Designing a minibinder against a TlpA family disulfide reductase

A tryptophan sits directly ahead of the Cys-Gly-Pro-Cys motif in our target, a TlpA family protein disulfide reductase from Flavobacteriaceae. Its broad, flat ring offers a surface for another protein to lie against, in this case a minibinder of 91 residues. Nothing here is measured in a binding experiment: structures and outcomes alike come from a structure prediction model.

The target sequence, which may be one domain of the protein: MFSSEGFAQDKQLWARSYINKKAPALKLDKWLTEKPDTEGKFIMLDFWATWCGPCKREIPQMNAYSEKFKESLVVIGISAETEEKVKRMTTPKINYYSALDTSKIMNTVYGIQGIPHVVLIDPEGFVRWEGFPTLANHKLTAGVISKIIKDYKTKQ

The starting binder: DEEEINRRIDRMAERLERLFGGDRERFDRAFRDFVIYVGRERFGLSDDSRGSLLLFAASDEENLEDLEDFRDFLRNFLSNEAYYRELFARR

Computed backbone of the complex, before any changes:
């Protein structure tokens, strides 16, 4: 039950924060695509649902990130819905990896209170970006992703 | 009074849950009223409620197959103030 009592600071995150911490292990109930090889790559988790208008409007952009950064990044869409519901959605098309969290284990571990929620994990398993990707003062962009990847590579 | 606004939102959400899967016209009217009220009173939007409603009406309800999905939608909608302020803000 969020209220305006904290008017001095707007809410910026609708999930548990893991920023700069080890991400929880991925435990997904079923892959709708082949399971990706994530060795040595960043992992971007996108928590979404077919009933989530904002989530669906971001799918084309998530497709673009998956293609642009394919050498360094694996994008995984995660829905807590049934396979039947997800497969019924024919548009927009998801061109990245897709899996189901039907047991809601990942939903619970990340404390999801609102979607879309995105988590960017470096090759050592640390979260380097998280949150609502279209929030005006915390937008996920190709530039943000590129800088995070470059900063990681500079550290070796 | 913010507490009274939240109580009314809760009552409207409960009504929507009761109407879900029943009379389509009653549900649609209740849903429109709910979105307009939340947009104005919770999200602070003061004008073109019809435009805001149209942005919502396009697809989300049609993808709701059962009551559990509808409850998840309501939770997500009510939890995403920043998004809906951005979406509905004056341009």
């Amino acid at each position: 039950m969020f209220s305006s009592e904290g008017f001095a600071q707007d809410k910026q995150l609708w999930a548990r924060s893991y920023i700069n911490k080890k991400a929880p292990a991925l435990k997904l109930d079923k892959w709708l695509t082949e399971k990706p090889d994530t060795e040595g790559k960043f992992i971007m988790l996108d928590f979404w649902a077919t009933w989530c208008g904002p989530c669906k409007r971001e799918i084309p952009q998530m497709n673009a990130y998956s293609e642009k950064f394919k050498e360094s990044l694996v994008v995984i869409g995660i829905s807590a819905e049934t396979e039947e519901k997800v497969k019924r959605m024919t548009t927009p098309k998801i061109n990245y990896y897709s899996a189901l969290d039907t047991s809601k284990i990942m939903n619970t571990v990340y404390g999801i209170q609102g979607i879309p929620h995105v988590v960017l994990i470096d090759p050592e398993g640390f979260v380097r970006w998280e949150g609502f990707p279209t929030l005006a003062n915390h937008k996920l962009t190709a530039g943000v992703i590129s800088k995070i990847i470059k900063d990681y590579k500079t550290k070796q | 009074d913010e507490e009274e606004i939240n109580r009314r939102i809760d009552r409207m959400a409960e009504r929507l849950e009761r109407l879900f899967g029943g009379d389509r016209e009653r549900f649609d009217r209740a849903f429109r009223d709910f979105v307009i009220y939340v947009g104005r009173e919770r999200f602070g939007l003061s004008d073109d409620s019809r435009g805001s409603l149209l942005l919502f009406a396009a697809s989300d309800e049609e993808n709701l197959e059962d009551l559990e999905d509808f409850r998840d939608f309501l939770r997500n909608f009510l939890s995403n103030e920043a998004y809906y302020r951005e979406l509905f803000a004056r341009r």

That tryptophan is the target's Trp51. The starting binder surrounds it with Asn63 from its third helix and Asp69, Asp72, Phe73 and Asn76 from its fourth. In the loop between these helices, Glu65 and Asp66 form salt bridges with the target's Arg88 and Lys85. Farther along, the fourth helix passes over the target's Trp14 and Phe132.

Each variant makes one or two replacements in the binder and is compared with the parent sequence, meaning the best design up to that point.

Tyrosine in place of Leu55, in the third helix, leaves the design about as likely to bind, by the model. Neither side chain keeps a contact with the target. The binder shifts, gaining a salt bridge to the target's Lys56 and losing one to Lys104, and such exchanges may cancel out. The parent sequence keeps leucine.

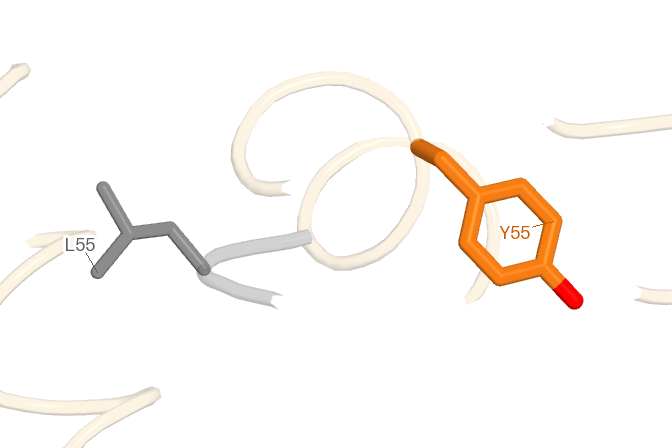
Tyrosine in place of Leu55, with the old side chain gray and the new one orange; target residues are blue in close-ups, though none is near enough to appear here. Throughout, dashed lines are the polar contacts of just the one model drawn; the discussion ignores those that don't recur across predictions.

A variant with glutamine in place of Leu64 and serine in place of Glu86 is less likely to bind, by the model. In the parent, loop residue Leu64 grazes the target's Trp51, and Glu86 in the fourth helix rests on the target's Ala136. The variant cannot be placed reliably, and either replacement could be responsible.

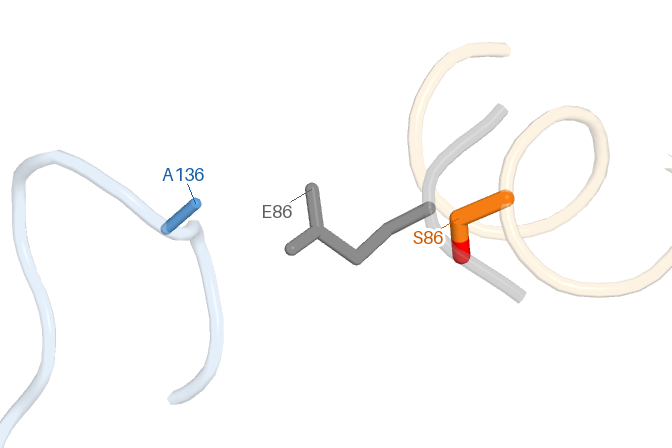
Serine in place of Glu86, beside the target's Ala136.

With serine in place of Ala82 and glutamine in place of Glu86, both in the fourth helix, the model finds binding less likely. The original residues lie against the target's Trp14 and Ala136, respectively. A hydroxyl may suit the tryptophan ring less well than alanine's methyl does, but the pose is uncertain and the two effects cannot be separated.

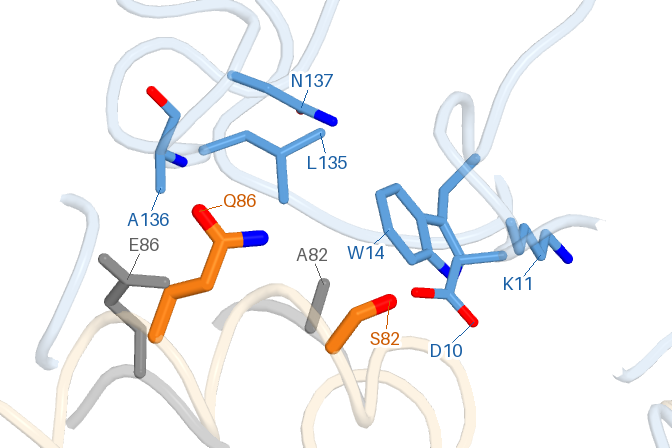
Serine in place of Ala82 and glutamine in place of Glu86, laid onto the parent's pose near the target's Trp14 and Ala136.

Leucine in place of Asp60, in the third helix, lowers the predicted chance of binding. The aspartate forms a hydrogen bond to the backbone of the target's Gly53, between the two cysteines. A leucine side chain cannot make that bond, which may be why no dependable pose emerges.

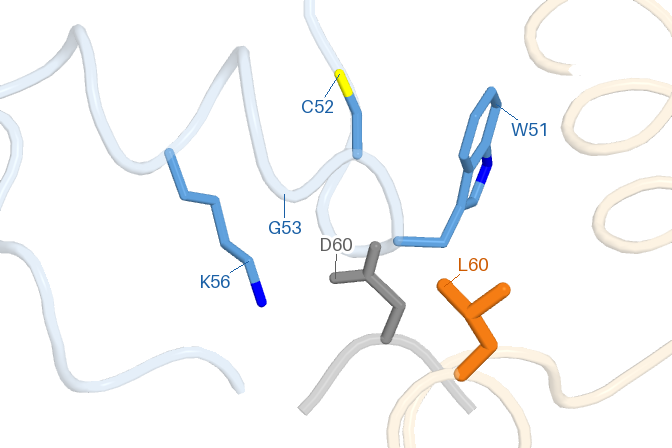
Leucine in place of Asp60, with the target's Trp51, Cys52, Gly53 and Lys56.

Arginine in place of Tyr83, in the fourth helix, makes the design less likely to bind, by the model. Tyrosine lays its ring against the target's Pro54 and Phe132 and hydrogen bonds to Arg57. The variant's position is unresolved, but losing the ring and bringing a positive charge toward Arg57 are both plausible costs.

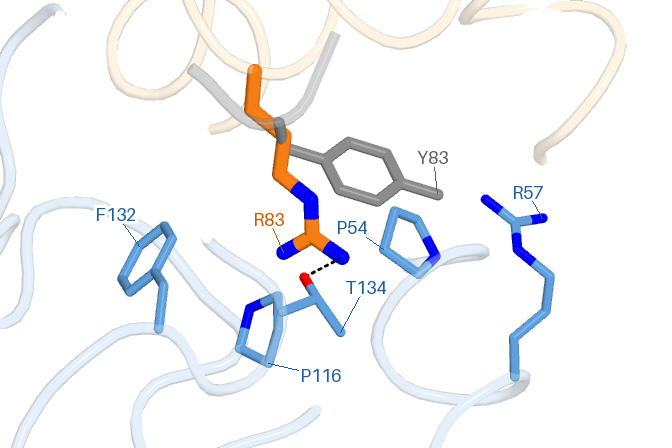
Arginine in place of Tyr83, among the target's Pro54, Arg57 and Phe132.

In the second helix, aspartate in place of Arg42 gives a variant the model considers less likely to bind. The arginine only brushes the target's Phe2, so its contacts do little to explain why reversing the charge leaves the complex without a clear arrangement. The starting design is still the parent sequence.

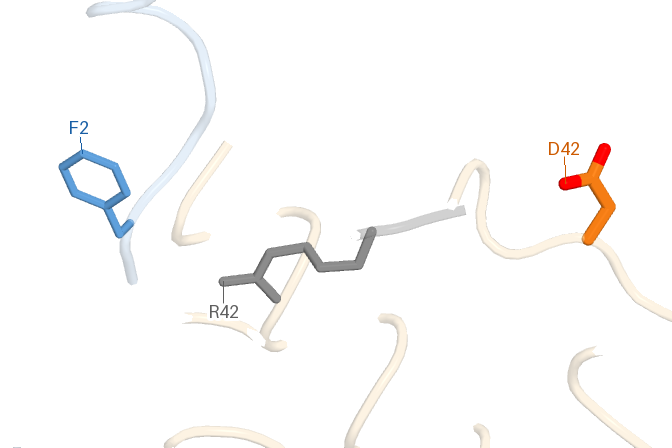
Aspartate in place of Arg42, laid onto the parent's pose near the target's Phe2.

Asparagine in place of Asp72, in the fourth helix, makes the design far more likely to bind, by the model. Both side chains lie against the target's Trp51 and have nearly the same shape, which suggests that a neutral amide is easier than a charged carboxylate to shield from water beside the ring. The pose also shifts. The binder's Asp60 gains a salt bridge with the target's Arg57, while contacts with the target's Thr50 and Lys104 drop away. This variant becomes the parent sequence.

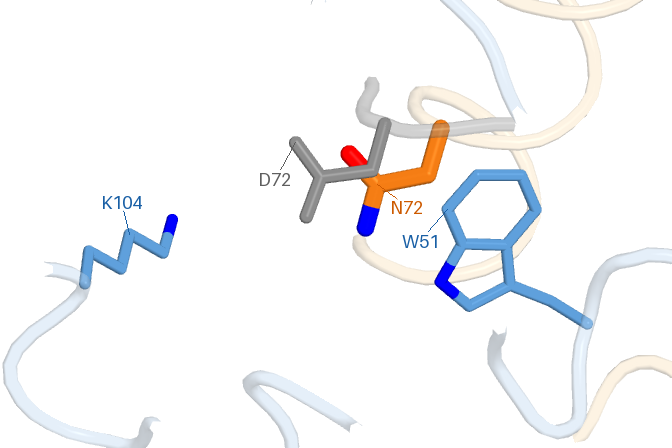
Asparagine in place of Asp72, with the target's Trp51 and Lys104.

Methionine in place of Glu2, in the first helix, leaves the predicted likelihood of binding essentially unchanged. The glutamate makes only glancing contact with the target's Phe7, and methionine finds no lasting partner, so little seems to be lost or gained. The replacement is not kept.

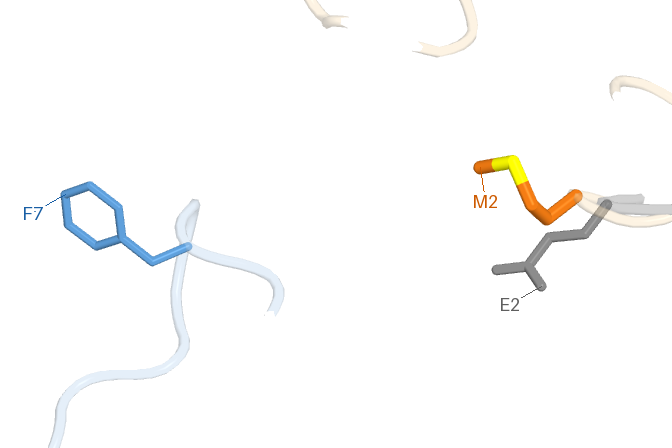
Methionine in place of Glu2, near the target's Phe7.

Alanine in place of Ser79, together with glutamine in place of Ala82, yields a design that is more likely to bind, by the model. In the parent, both of these fourth-helix positions meet the target's Trp14, Ser79 through a backbone hydrogen bond and Ala82 through packing. In the shifted pose, Ala79 sits lightly against the target's Trp14 and Gln113, while the longer Gln82 reaches its Asp10 and Leu135 and hydrogen bonds to the backbone of Lys11. The binder's Tyr83 also picks up a hydrogen bond to Arg57, as in the starting design. Glutamine's reach may help, but neither replacement is tested alone. Both enter the parent sequence.

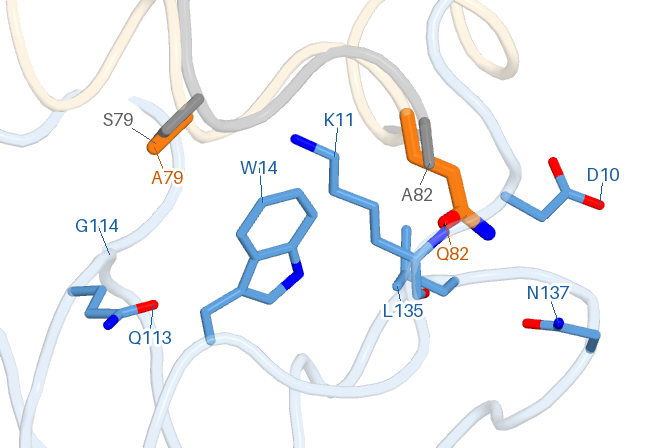
Alanine in place of Ser79 and glutamine in place of Ala82, with the target's Asp10, Lys11, Trp14, Gln113 and Leu135.

With leucine in place of Ala79 and serine in place of the binder's Glu81, binding becomes far less likely, by the model. Glu81 has no stable contact with the target, whereas Ala79 lies close to the target's Trp14 and Gln113. Leucine may be too large for that space, although the variant has no trustworthy pose and the serine could contribute.

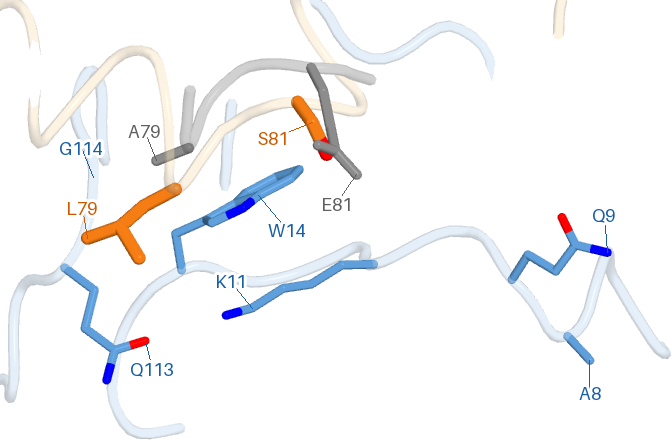
Leucine in place of Ala79 and serine in place of Glu81, near the target's Lys11, Trp14 and Gln113.

Serine in place of Arg42 sharply reduces the predicted chance of binding. In the current parent this arginine has no persistent contact with the target, yet without it the model cannot settle on a complex. The interface offers no explanation.

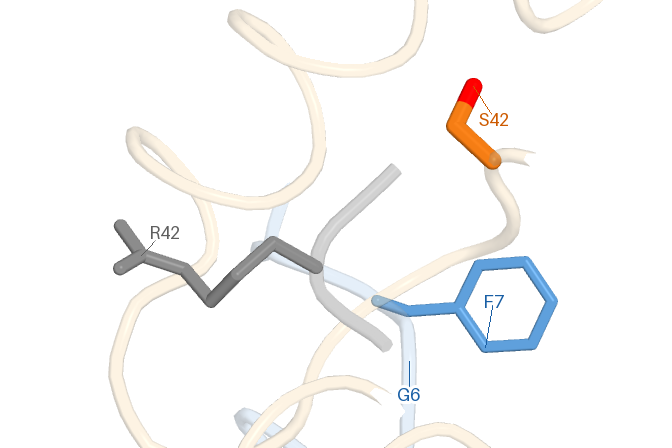
Serine in place of Arg42, laid onto the parent's pose near the target's Gly6 and Phe7.

Next door, asparagine in place of Phe43 makes the design far less likely to bind, by the model. The phenylalanine has no regular partner on the target, and the variant's placement is uncertain. The ring might support the binder's own fold, but the target contacts cannot show that.

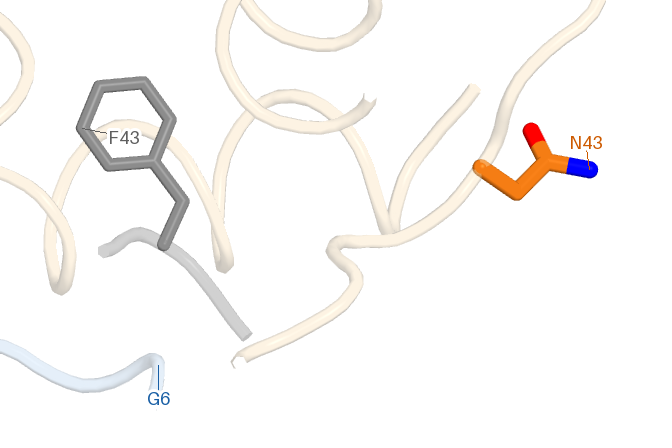
Asparagine in place of Phe43, laid onto the parent's pose near the target's Gly6.

Given tryptophan in place of Arg42, the model judges binding far less likely. Neither residue holds on to the target, but the pose moves. The binder's Glu61 gains contacts with the target's Gly53 and Lys56, while its Phe56 leaves the target's Arg57 and its Glu86 leaves Leu135 and Ala136. Since acidic, small and aromatic replacements all do worse, Arg42 may have an indirect role within the binder.

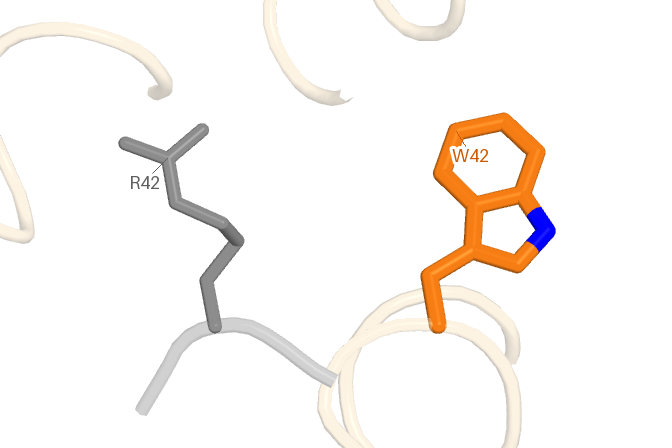
Tryptophan in place of Arg42, with the parent laid onto the new pose and no target residue close enough to draw.

Combining valine in place of Leu64 with tyrosine in place of Asp69 leaves the design far less likely to bind, by the model. Both original residues touch the target's Trp51, and Asp69 forms a salt bridge with the target's Lys85, despite the like charge of the target's Glu81 nearby. No reliable pose results. Losing the bridge or disturbing the fit around the ring could outweigh any relief from repulsion.

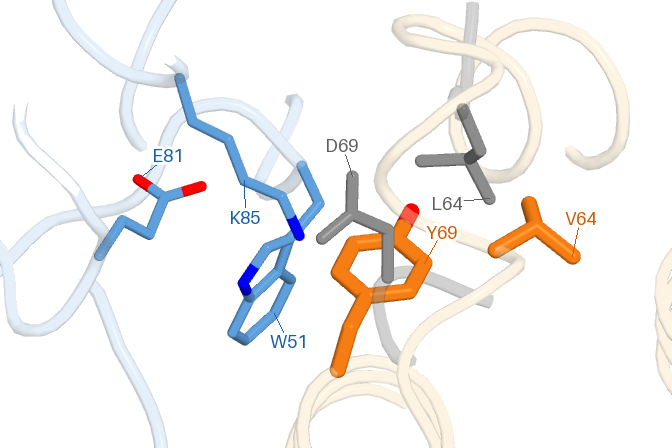
Valine in place of Leu64 and tyrosine in place of Asp69, with the target's Trp51, Glu81 and Lys85.

Valine in place of Ala79 brings a large drop in the predicted likelihood of binding. Valine actually makes fuller contact than alanine, pressing on the target's Trp14, Gly114 and Phe132. But the binder shifts, and its Phe56, Gln82 and Tyr83 lose their packing against the target's Arg57, Leu135 and Phe132, respectively. Extra bulk here seems to displace the helix, which would also fit the leucine variant.

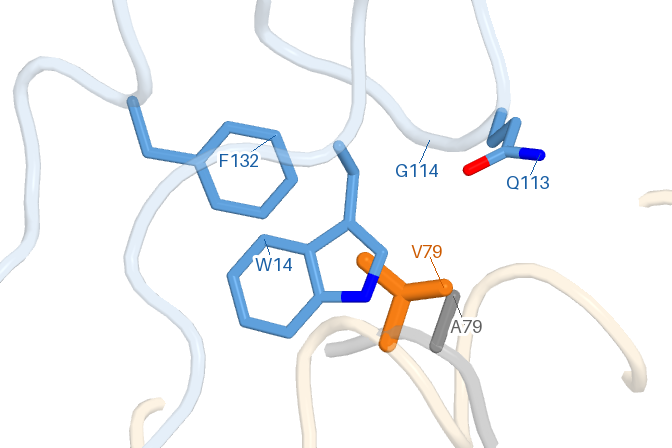
Valine in place of Ala79, among the target's Trp14, Gln113, Gly114 and Phe132.

The variant with phenylalanine in place of Leu64 is far less likely to bind, by the model. Both side chains rest on the target's Trp51, and elsewhere the binder's Tyr83 loses its hydrogen bond to the target's Arg57. Leucine's shape may fit better, but the contacts do not account for so large an effect.

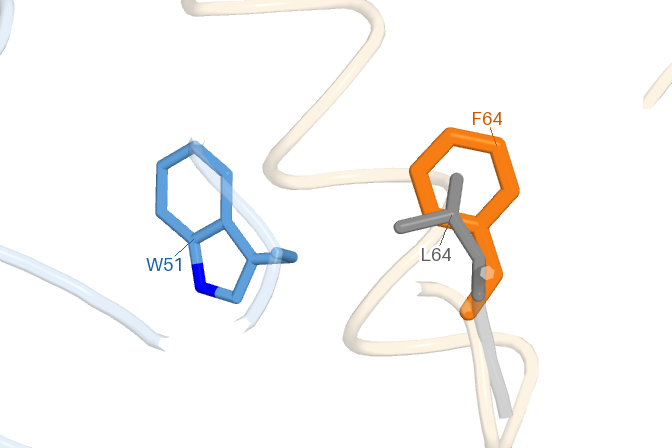
Phenylalanine in place of Leu64, beside the target's Trp51.

Threonine in place of Asn80, in the fourth helix, makes binding more likely, by the model. Asparagine hydrogen bonds to the backbone of the target's Ile115 and touches Phe132. Threonine gives up that bond and nestles against the target's Trp14, Gly114 and Phe132, where its compact shape and methyl group probably suit the aromatic surroundings. As the pose adjusts, the binder's Gln82 leaves the target's Leu135 and Tyr83 loses its bond to Arg57, so that bond appears dispensable. This variant becomes the parent sequence.

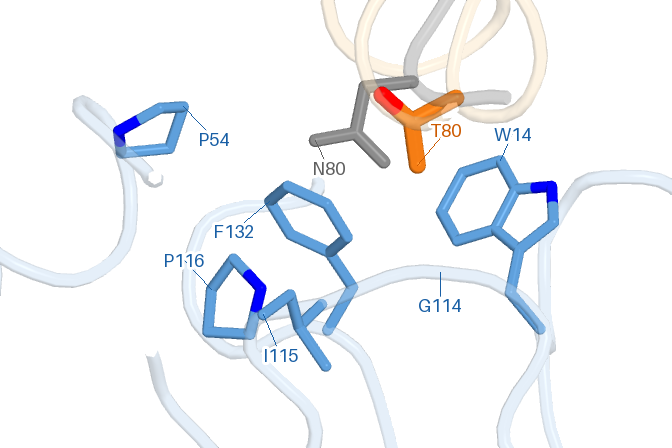
Threonine in place of Asn80, with the target's Trp14, Gly114, Ile115 and Phe132.

With arginine in place of Glu2, the design is far less likely to bind, by the model. Neither residue maintains contact with the target, although the binder's Phe56 loses its packing against the target's Arg57. Methionine is tolerated here in an earlier parent, so the added positive charge may matter, but the contacts leave the cause open. Glutamate stays.

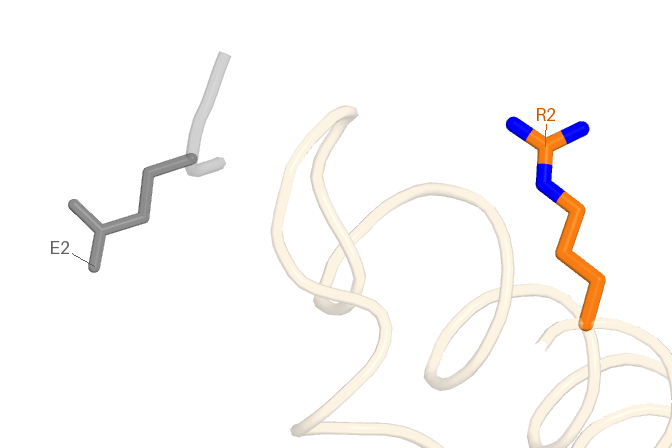
Arginine in place of Glu2, with the parent laid onto the new pose and no target residue near enough to show.

The best design overall carries asparagine in place of Asp72, alanine in place of Ser79, threonine in place of Asn80 and glutamine in place of Ala82, all in the fourth helix. By the model, it is far more likely to bind than the starting design, and its interface is predicted with confidence.

Its sequence: DEEEINRRIDRMAERLERLFGGDRERFDRAFRDFVIYVGRERFGLSDDSRGSLLLFAASDEENLEDLEDFRNFLRNFLATEQYYRELFARR

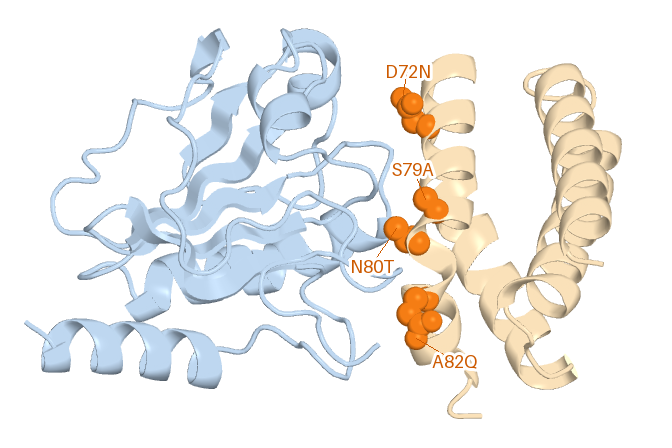
The whole final complex, with the target pale blue, the binder pale orange and the side chains that differ from the start as orange spheres.

Against this target, the predictions favor a binder that surrounds the target's Trp51, here with Leu64, Asp69, Asn72 and Asn76, the last of which also hydrogen bonds to the backbone of the target's Ile115. The clearest preferences are for a neutral amide over an acid at binder position 72 and for leucine over phenylalanine at 64. Acidic side chains appear useful where they have positive partners: the binder's Asp60 pairs with the target's Arg57, and its Glu65, Asp66 and Asp69 gather around the target's Lys85, with Glu65 also reaching Arg88.

Near the target's Trp14 and Phe132, the predictions favor a small residue at binder position 79, whose backbone hydrogen bonds to Trp14 in the final complex, and a compact threonine at 80. Gln82, adopted only together with Ala79, ends up against Trp14. The binder's aromatic Tyr83 covers the target's Pro54 and Phe132, its Phe56 lies against Arg57, and its Glu86 hydrogen bonds to the backbone of Ala136.

The model disfavors bulk at binder position 79, leucine at 60 and arginine at 83. It also disfavors arginine at 2 and every tested replacement of Arg42 or Phe43, so a residue that makes no lasting contact with the target is not necessarily free to change.